# Substitutions in a nanobody designed against a bacterial peroxiredoxin

The target is a bacterial thioredoxin-dependent peroxiredoxin.

Target sequence: MAQVQLKPGDQAPDFETLDENNQKVRLSDFRGKKVVLYFYPKDETRGCTVQACGFRDSYPQVQEKNAVVLGVSPDDAESHKAFKANHELPFPLLVDTDHAIHDLYGTWGERKRPDSDETFMGVLRSHFVIDEDGKVVDAKYRVAPEESPELSIGAL

Starting nanobody (VHH), numbered sequentially along the chain: QVQLQESGGGLVQPGGSLRLSCAASGFTDDNYTLGWVRQAPGEGREWVSAILVRFGLPYYADSVKGRFTIARDNVKNTLYLLMDSLKSDDTAVYYCARLKRGANPRGDEYDYWGQGTQVTVSS

Co-folded model of the target and the binder:
Amino acid sequence: MAQVQLKPGDQAPDFETLDENNQKVRLSDFRGKKVVLYFYPKDETRGCTVQACGFRDSYPQVQEKNAVVLGVSPDDAESHKAFKANHELPFPLLVDTDHAIHDLYGTWGERKRPDSDETFMGVLRSHFVIDEDGKVVDAKYRVAPEESPELSIGAL
Amino acid sequence: QVQLQESGGGLVQPGGSLRLSCAASGFTDDNYTLGWVRQAPGEGREWVSAILVRFGLPYYADSVKGRFTIARDNVKNTLYLLMDSLKSDDTAVYYCARLKRGANPRGDEYDYWGQGTQVTVSS
């Protein structure tokens, strides 16, 4: 219950991790650009593919607004590389296998299994729009995968 | 050792074009931002343009947007500034520089500098 919940005006937590090519990326490397930072549970699942492809299909609009998209999941770089190639995703996918970045953003939490009373800890599908100075201008937790790209771009 | 060496400056008439080059060497990866900063006689430094190299993401000052294009040749490891529609107030020494990691390109936090190349726009 008590966990990080970012809101507009907050400074987006900085982090360093690896992308799909095992190359270091920091969020602060993108100062001067707007950033859509989104979190999704797992490469190649139906919802995660819908969300990623939605960003891909709208990527000219993202670029027109001086922005980039970064996707984050607990999958490793090899999985991300395949996911990116299989769906021609034009943006980096970032590795968070120990969910440390998810913890910084409050995107690791309780979920329910379909058709069950069982719960488990996992990724809360979320997106954040971050301005050129690193400040959050929009934050959506538990967002529907088909709604996330349009809502993110509308907040750019 | 990071080294930056500019070339391509010269005298040009208003409305003309120039292409500046910055030969870059000594980098251990492609995770950096290179920029162009200019200084006119008797004035402070003015940021012009930058590129986040690994992602090919360009930045432009409002004063040059639509007239200048920044680009990089990965094979030659060379940064270019293509300057079109030059005006007399574009006259300056143009420096190629590397941004300190995490800094905004519009700031003053560049840590490696070339020697500069003179651009003069005069009729």
């Amino acid at each position: 219950m008590a966990q990080v919940q970012l809101k507009p005006g907050d400074q987006a937590p900085d982090f360093e991790t690896l992308d799909e090519n095992n190359q270091k990326v920091r969020l602060s490397d993108f100062r001067g650009k707007k950033v859509v930072l989104y979190f999704y549970p797992k490469d190649e699942t139906r919802g995660c593919t819908v969300q990623a492809c939605g960003f891909r299909d709208s990527y000219p609009q993202v670029q027109e607004k001086n922005a980039v998209v970064l996707g984050v999941s607990p999958d490793d770089a090899e999985s991300h590389k395949a996911f990116k190639a299989n769906h021609e995703l034009p943006f980096p996918l970032l590795v968070d296998t120990d969910h440390a970045i998810h913890d910084l953003y409050g995107t690791w939490g309780e979920r329910k299994r379909p058709d069950s009373d069982e719960t488990f800890m996992g990724v809360l599908r979320s997106h954040f729009v971050i301005d050129e100075d690193g400040k959050v201008v929009d934050a959506k937790y538990r967002v529907a995968p088909e709604e996330s790209p349009e809502l993110s771009i509308g907040a750019l | 050792q990071v080294q930056l060496q500019e070339s391509g400056g010269g005298l040009v008439q208003p409305g003309g074009s120039l292409r500046l080059s910055c030969a870059a060497s000594g980098f251990t990866d492609d995770n950096y931002t290179l920029g162009w900063v200019r200084q006119a006689p008797g004035e402070g430094r003015e940021w012009v343009s930058a590129i986040l190299v690994r992602f090919g993401l360009p930045y432009y000052a409002d004063s040059v947007k639509g007239r200048f294009t920044i680009a990089r040749d990965n094979v030659k490891n060379t940064l270019y500034l293509l300057m079109d529609s030059l005006k007399s107030d574009d006259t300056a020494v143009y420096y190629c520089a590397r941004l300190k990691r995490g800094a905004n390109p519009r700031g003053d936090e560049y840590d490696y500098w070339g020697q500069g190349t003179q651009v003069t726009v005069s009729s």

All structures and outcomes described here are computed predictions, not measurements, and real binding may differ.

## Asn31→Tyr

Mutant Asn31→Tyr is predicted to behave as a severely compromised binder relative to the starting sequence, which remains the working design. Asn31, in CDR1, forms a hydrogen bond to the backbone of target Lys24. With tyrosine, the nanobody cannot be placed reliably on the target. The much larger ring probably cannot reproduce the short polar contact made by the amide.

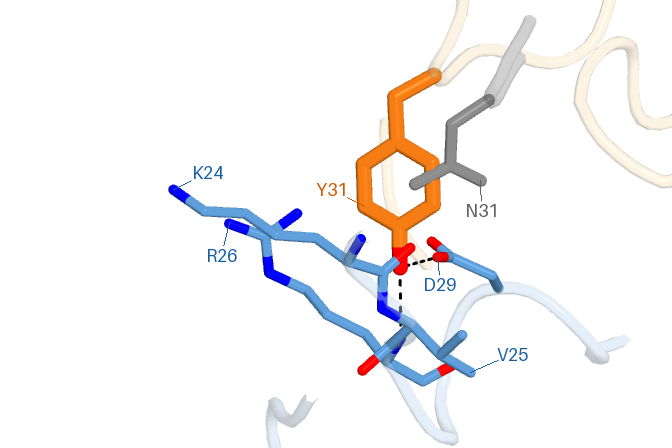
Asn31→Tyr near target Lys24, Val25, Arg26 and Asp29, with the old side chain in gray, the new one in orange and target residues in blue. In every panel, a dashed line is a polar contact in that particular model; some don't hold up in repeat predictions, and the text doesn't count them.

## Ala103→Lys

The predicted consequence of Ala103→Lys is strengthened binding, and the mutant becomes the working design. This CDR3 position only grazes target Arg31, whether it holds alanine or lysine. A long, charged side chain is generally well suited to the edge of an interface, but the contacts do not explain the gain.

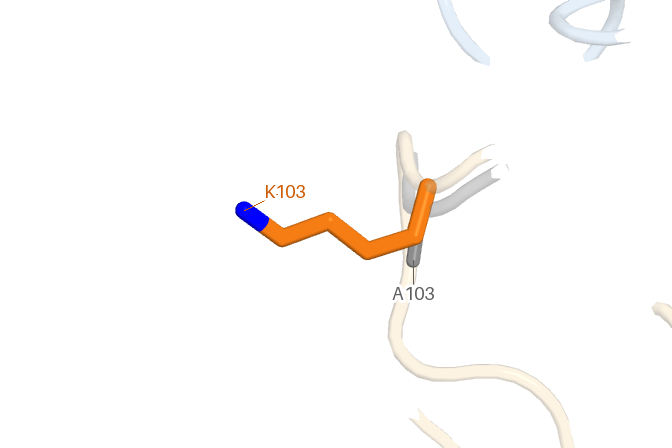
Ala103→Lys, with no target residue near enough to be drawn.

## Phe55→Leu

Adding Phe55→Leu to the working design should make binding much weaker, and the substitution is dropped. Phe55, in CDR2, rests against target Phe30 and Pro92, whereas the mutant has no dependable binding mode. Leucine is also hydrophobic, so the loss suggests that this patch needs the reach or flat face of an aromatic ring.

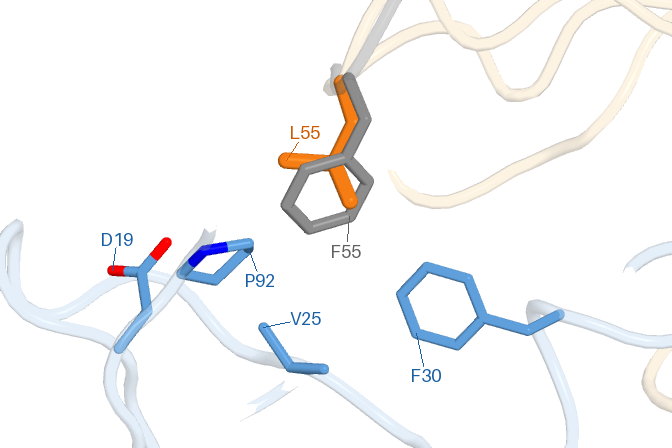
Phe55→Leu with target Asp19, Val25, Phe30 and Pro92.

## Arg54→Glu

The computed affinity of mutant Arg54→Glu is far lower than that of the working design, so arginine stays. Arg54, in CDR2, lies along target Gln23 and donates a hydrogen bond to the Lys24 backbone. The mutant's position on the target is uncertain. A glutamate side chain cannot donate that bond, and it may also be repelled by target Asp19, which pairs with Arg54 in the starting complex.

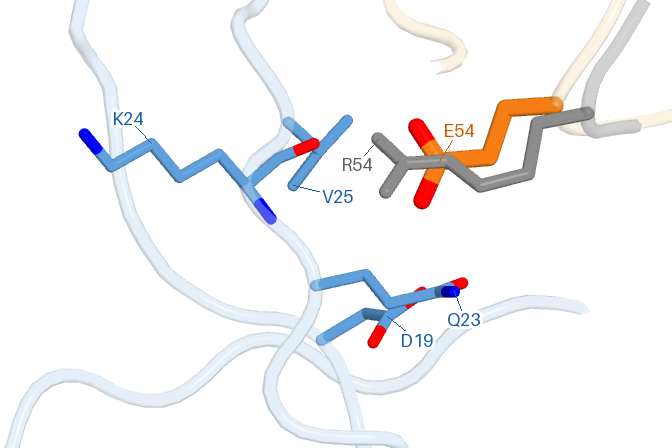
Arg54→Glu, superimposed on the earlier design's pose, with target Asp19, Gln23, Lys24 and Val25.

## Lys103→Pro

If the binder takes on Lys103→Pro, its engagement with the target will likely be greatly impaired, and lysine is retained. Lys103 makes only glancing contact with target Arg31, yet the mutant yields no well-defined complex. The cause may lie within CDR3 itself, since proline restricts the backbone and removes an amide hydrogen, unlike either alanine or lysine.

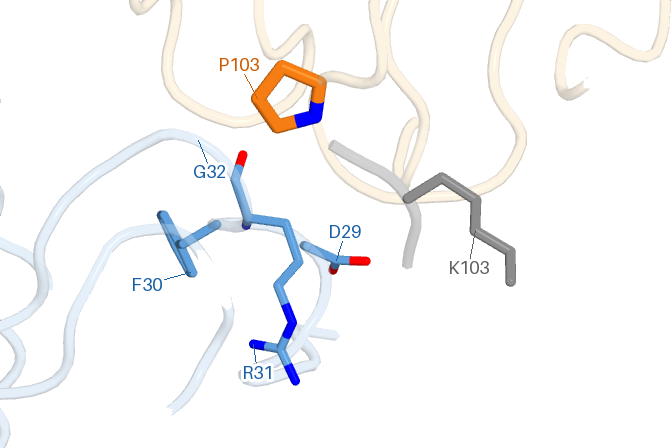
Lys103→Pro, superimposed on the earlier design's pose, with target Asp29, Phe30, Arg31 and Gly32.

## Arg101→Gln

Mutant Arg101→Gln is modelled as a much poorer binder and is not kept. Arg101, in CDR3, forms salt bridges with target Glu16 and Asp29 and lies against target Arg26 despite their like charges. No reliable arrangement emerges with glutamine. Its amide can form hydrogen bonds, but is presumably a shorter, uncharged substitute that serves the two carboxylates poorly.

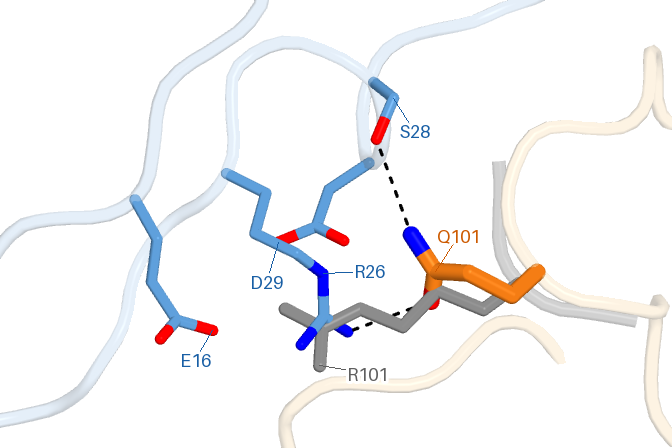
Arg101→Gln with target Glu16, Arg26, Ser28 and Asp29.

## Arg101→Leu

The expected consequence of Arg101→Leu is sharply weakened binding, and the working design is unchanged. The mutant does not dock convincingly. Leucine removes the positive charge beside target Arg26, but cannot pair with target Glu16 or Asp29. Any relief from repulsion appears small next to the loss of the salt bridges.

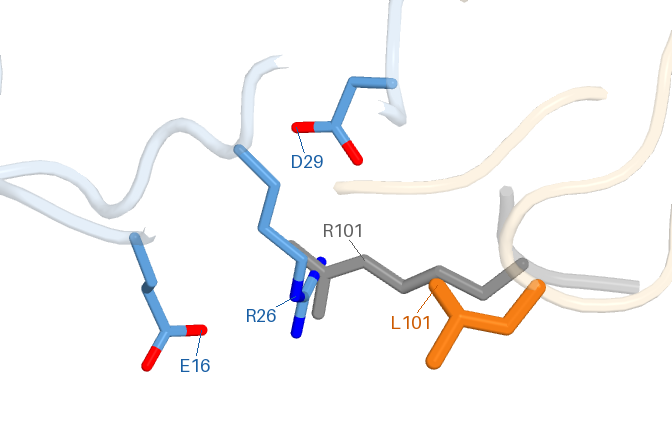
Arg101→Leu with target Glu16, Arg26 and Asp29.

## Arg101→Tyr

Introducing Arg101→Tyr should make binding far weaker, so Arg101 is again retained. In principle, tyrosine could stack on target Arg26 and donate a hydrogen bond to a nearby carboxylate, but no trustworthy complex is obtained. Together with the glutamine and leucine mutants, this suggests that polarity, hydrophobicity and aromaticity cannot replace a long cationic side chain here.

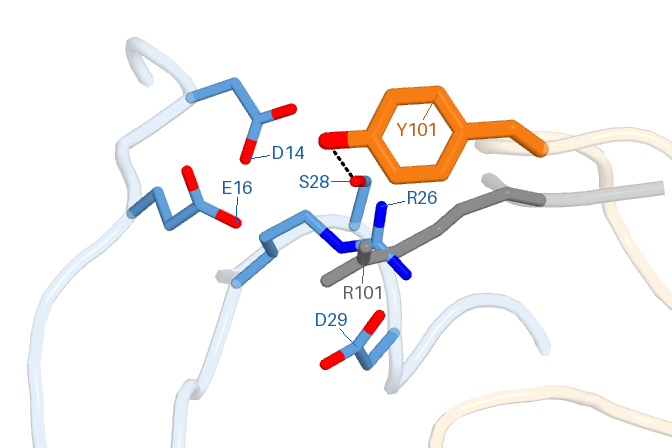
Arg101→Tyr with target Asp14, Glu16, Arg26, Ser28 and Asp29.

## Phe55→Tyr

Mutant Phe55→Tyr has higher predicted affinity than the working design and replaces it, carrying Lys103 forward. Tyr55 preserves the ring contacts with target Phe30 and Pro92, adds packing against Val25 and forms a hydrogen bond to Asp19. The gain plausibly comes from keeping the aromatic surface that leucine lacks while offering a hydroxyl to the carboxylate bordering this nonpolar patch.

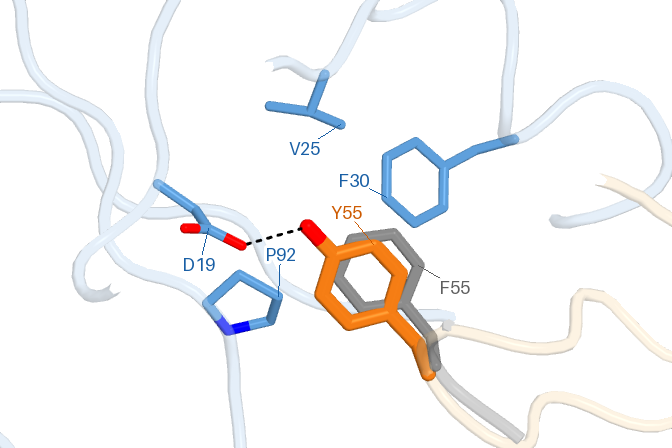
Phe55→Tyr with target Asp19, Val25, Phe30 and Pro92.

## Pro58→Thr

With Pro58→Thr, engagement of the target is expected to be roughly preserved, and the working design keeps proline. Both residues bond to target Lys33 through the CDR2 main chain, which may explain why the side chain can be exchanged. The mutant loses the hydrogen bond from binder Tyr59 to the backbone of target Arg31, at no evident net cost.

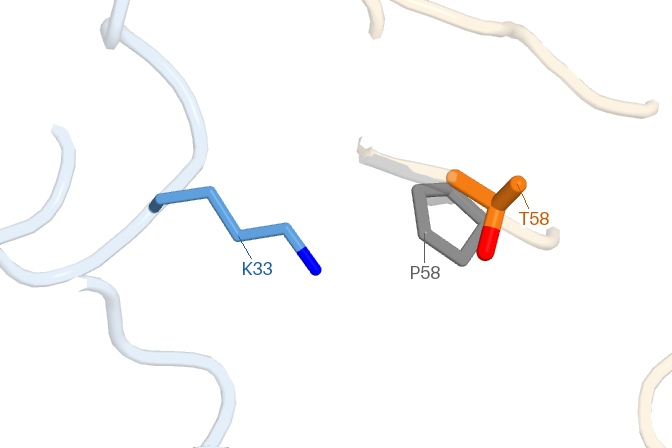
Pro58→Thr with target Lys33.

## Leu52→Lys

Mutant Leu52→Lys is predicted to be a badly compromised binder and is set aside. Leu52, in CDR2, contacts Phe30 in a helical stretch of the target, and with lysine the interface is no longer well determined. A likely reason is the cost of stripping water from a charged amine to place it at a hydrophobic contact.

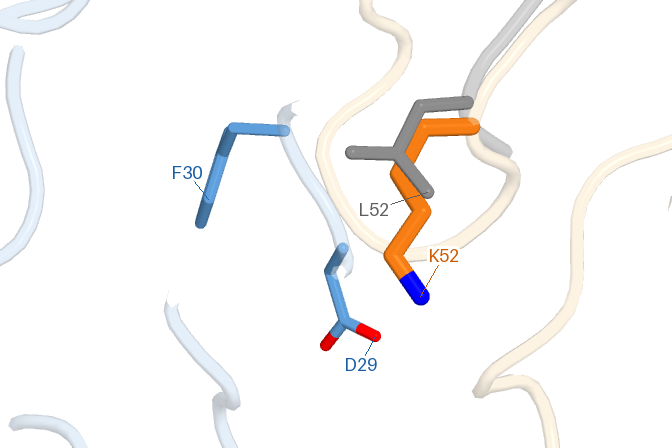
Leu52→Lys with target Asp29 and Phe30.

## Asn104→His

The modelled consequence of Asn104→His is weakened binding, so asparagine remains. Asn104, in CDR3, forms hydrogen bonds with target Asp133 and the backbone of Glu132. Histidine gives up both and instead rests on target Gly32, while binder Arg106 loses its hydrogen bond to the backbone of that glycine. The new packing apparently does not repay the lost polar contacts with these target loops.

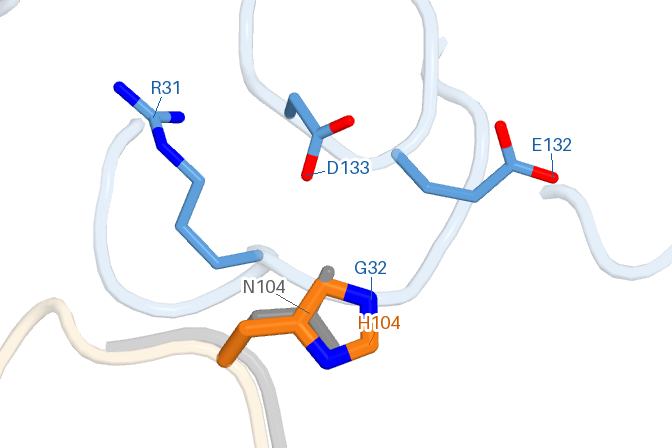
Asn104→His with target Arg31, Gly32, Glu132 and Asp133.

## Gly102→Asn

Adding Gly102→Asn should weaken binding greatly, and the substitution is not carried forward. Gly102, in CDR3, only brushes target Ser28 and Arg31, and the mutant cannot be positioned with confidence. So little contact is unlikely to account for the effect. There may be no room for a side chain, or the loop may need backbone angles that favor glycine.

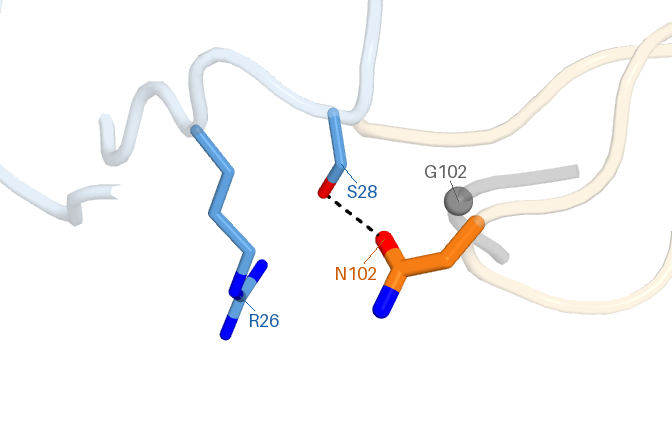
Gly102→Asn with target Arg26 and Ser28.

## Leu52→Phe

Computed affinity is higher for mutant Leu52→Phe than for the working design, and Phe52 is adopted alongside Tyr55 and Lys103. Where leucine contacts target Phe30, phenylalanine lies against both Phe30 and Asp29. The broader ring seems to cover more of the target helix while keeping the contact uncharged, which lysine does not.

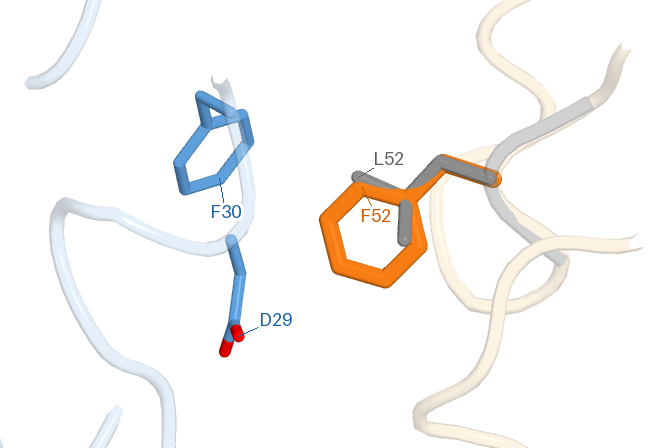
Leu52→Phe with target Asp29 and Phe30.

## Leu57→Asn

If the binder acquires Leu57→Asn, its engagement is expected to be severely impaired, and leucine is kept. Leu57, in CDR2, sits against target Phe30 and Val68, whereas the mutant finds no convincing orientation. Asparagine is similar in size and branching, so the loss probably reflects a polar amide facing side chains that offer it no hydrogen-bonding partner.

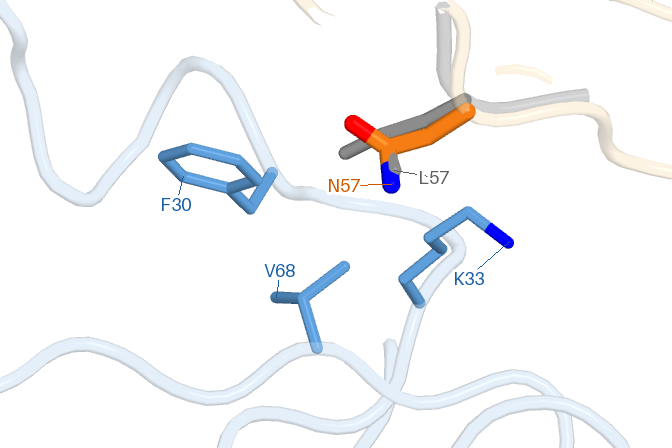
Leu57→Asn with target Phe30, Lys33 and Val68.

## Phe52→Arg

Mutant Phe52→Arg is predicted to behave as a far poorer binder, and Phe52 stays. Arginine still touches target Phe30, but it no longer packs against Asp29 and forms no salt bridge with it. Binder Tyr55 also loses its contact with target Val25. Taken with the lysine mutant, this implies that position 52 needs a hydrophobic side chain despite the nearby acid.

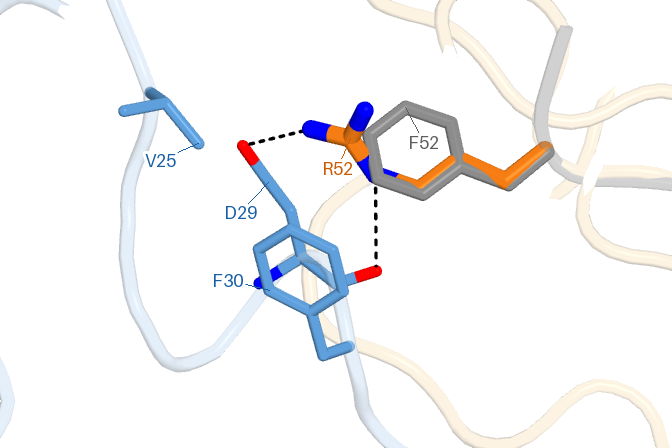
Phe52→Arg with target Val25, Asp29 and Phe30.

## Arg101→Leu with Phe52 and Tyr55 present

The predicted consequence of Arg101→Leu in this background is again greatly weakened binding, and the mutant is discarded. In the working design, Arg101 still bridges target Glu16 and Asp29 and leans on Arg26. Leucine leaves the complex unresolved, suggesting that the added CDR2 contacts cannot compensate for these charge pairs.

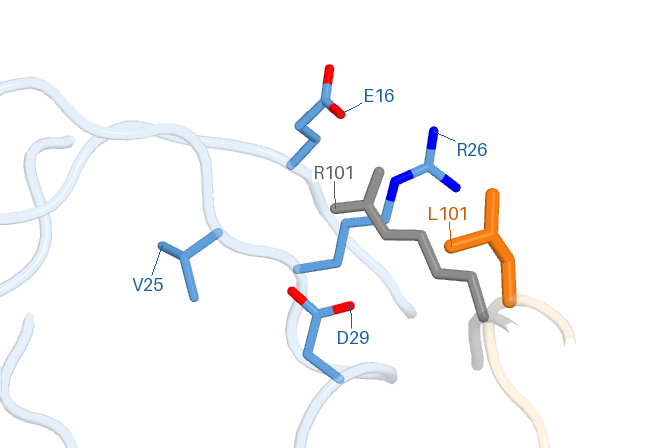
Arg101→Leu with target Glu16, Val25, Arg26 and Asp29.

## Leu52→Phe + Phe55→Tyr + Ala103→Lys

The best design overall carries Leu52→Phe + Phe55→Tyr + Ala103→Lys. It is predicted to bind far better than the starting nanobody, and its interface is modelled with confidence.

Final sequence: QVQLQESGGGLVQPGGSLRLSCAASGFTDDNYTLGWVRQAPGEGREWVSAIFVRYGLPYYADSVKGRFTIARDNVKNTLYLLMDSLKSDDTAVYYCARLKRGKNPRGDEYDYWGQGTQVTVSS

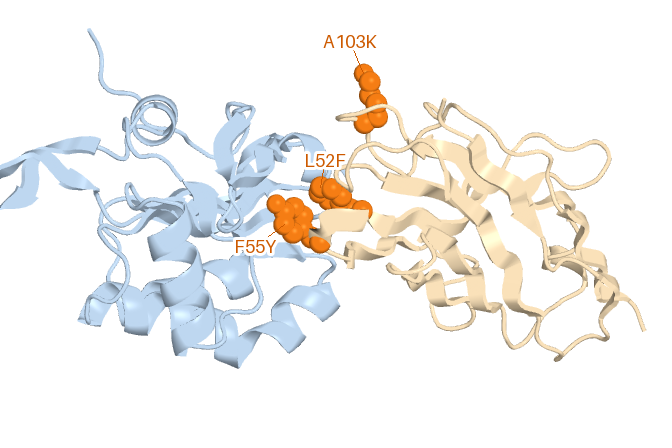
The whole final complex, with the target in pale blue, the binder in pale orange and the side chains that differ from the start as orange spheres.

The predictions favor a hydrophobic CDR2 cluster around target Phe30: phenylalanine at binder position 52, leucine at 57 and an aromatic ring at 55, preferably tyrosine, which also reaches target Asp19. Around this cluster, they favor binder Arg101 for target Glu16 and Asp29, binder Asn31 and Arg54 for the backbone of target Lys24, and binder Asn104 for target Asp133. In CDR3, glycine is preferred at 102 and lysine at 103, although neither makes much contact. Position 58 acts through its backbone and tolerates threonine. Binder Tyr59 and Arg106 contact the target loop around Gly32, but their preferences are untested.

The predictions disfavor positive charge at binder position 52, an acid at 54, loss of the ring at 55, a polar amide at 57 and neutral replacements at 101. They also argue against tyrosine at 31, histidine at 104 and substitutions likely to crowd or constrain CDR3, such as asparagine at 102 or proline at 103.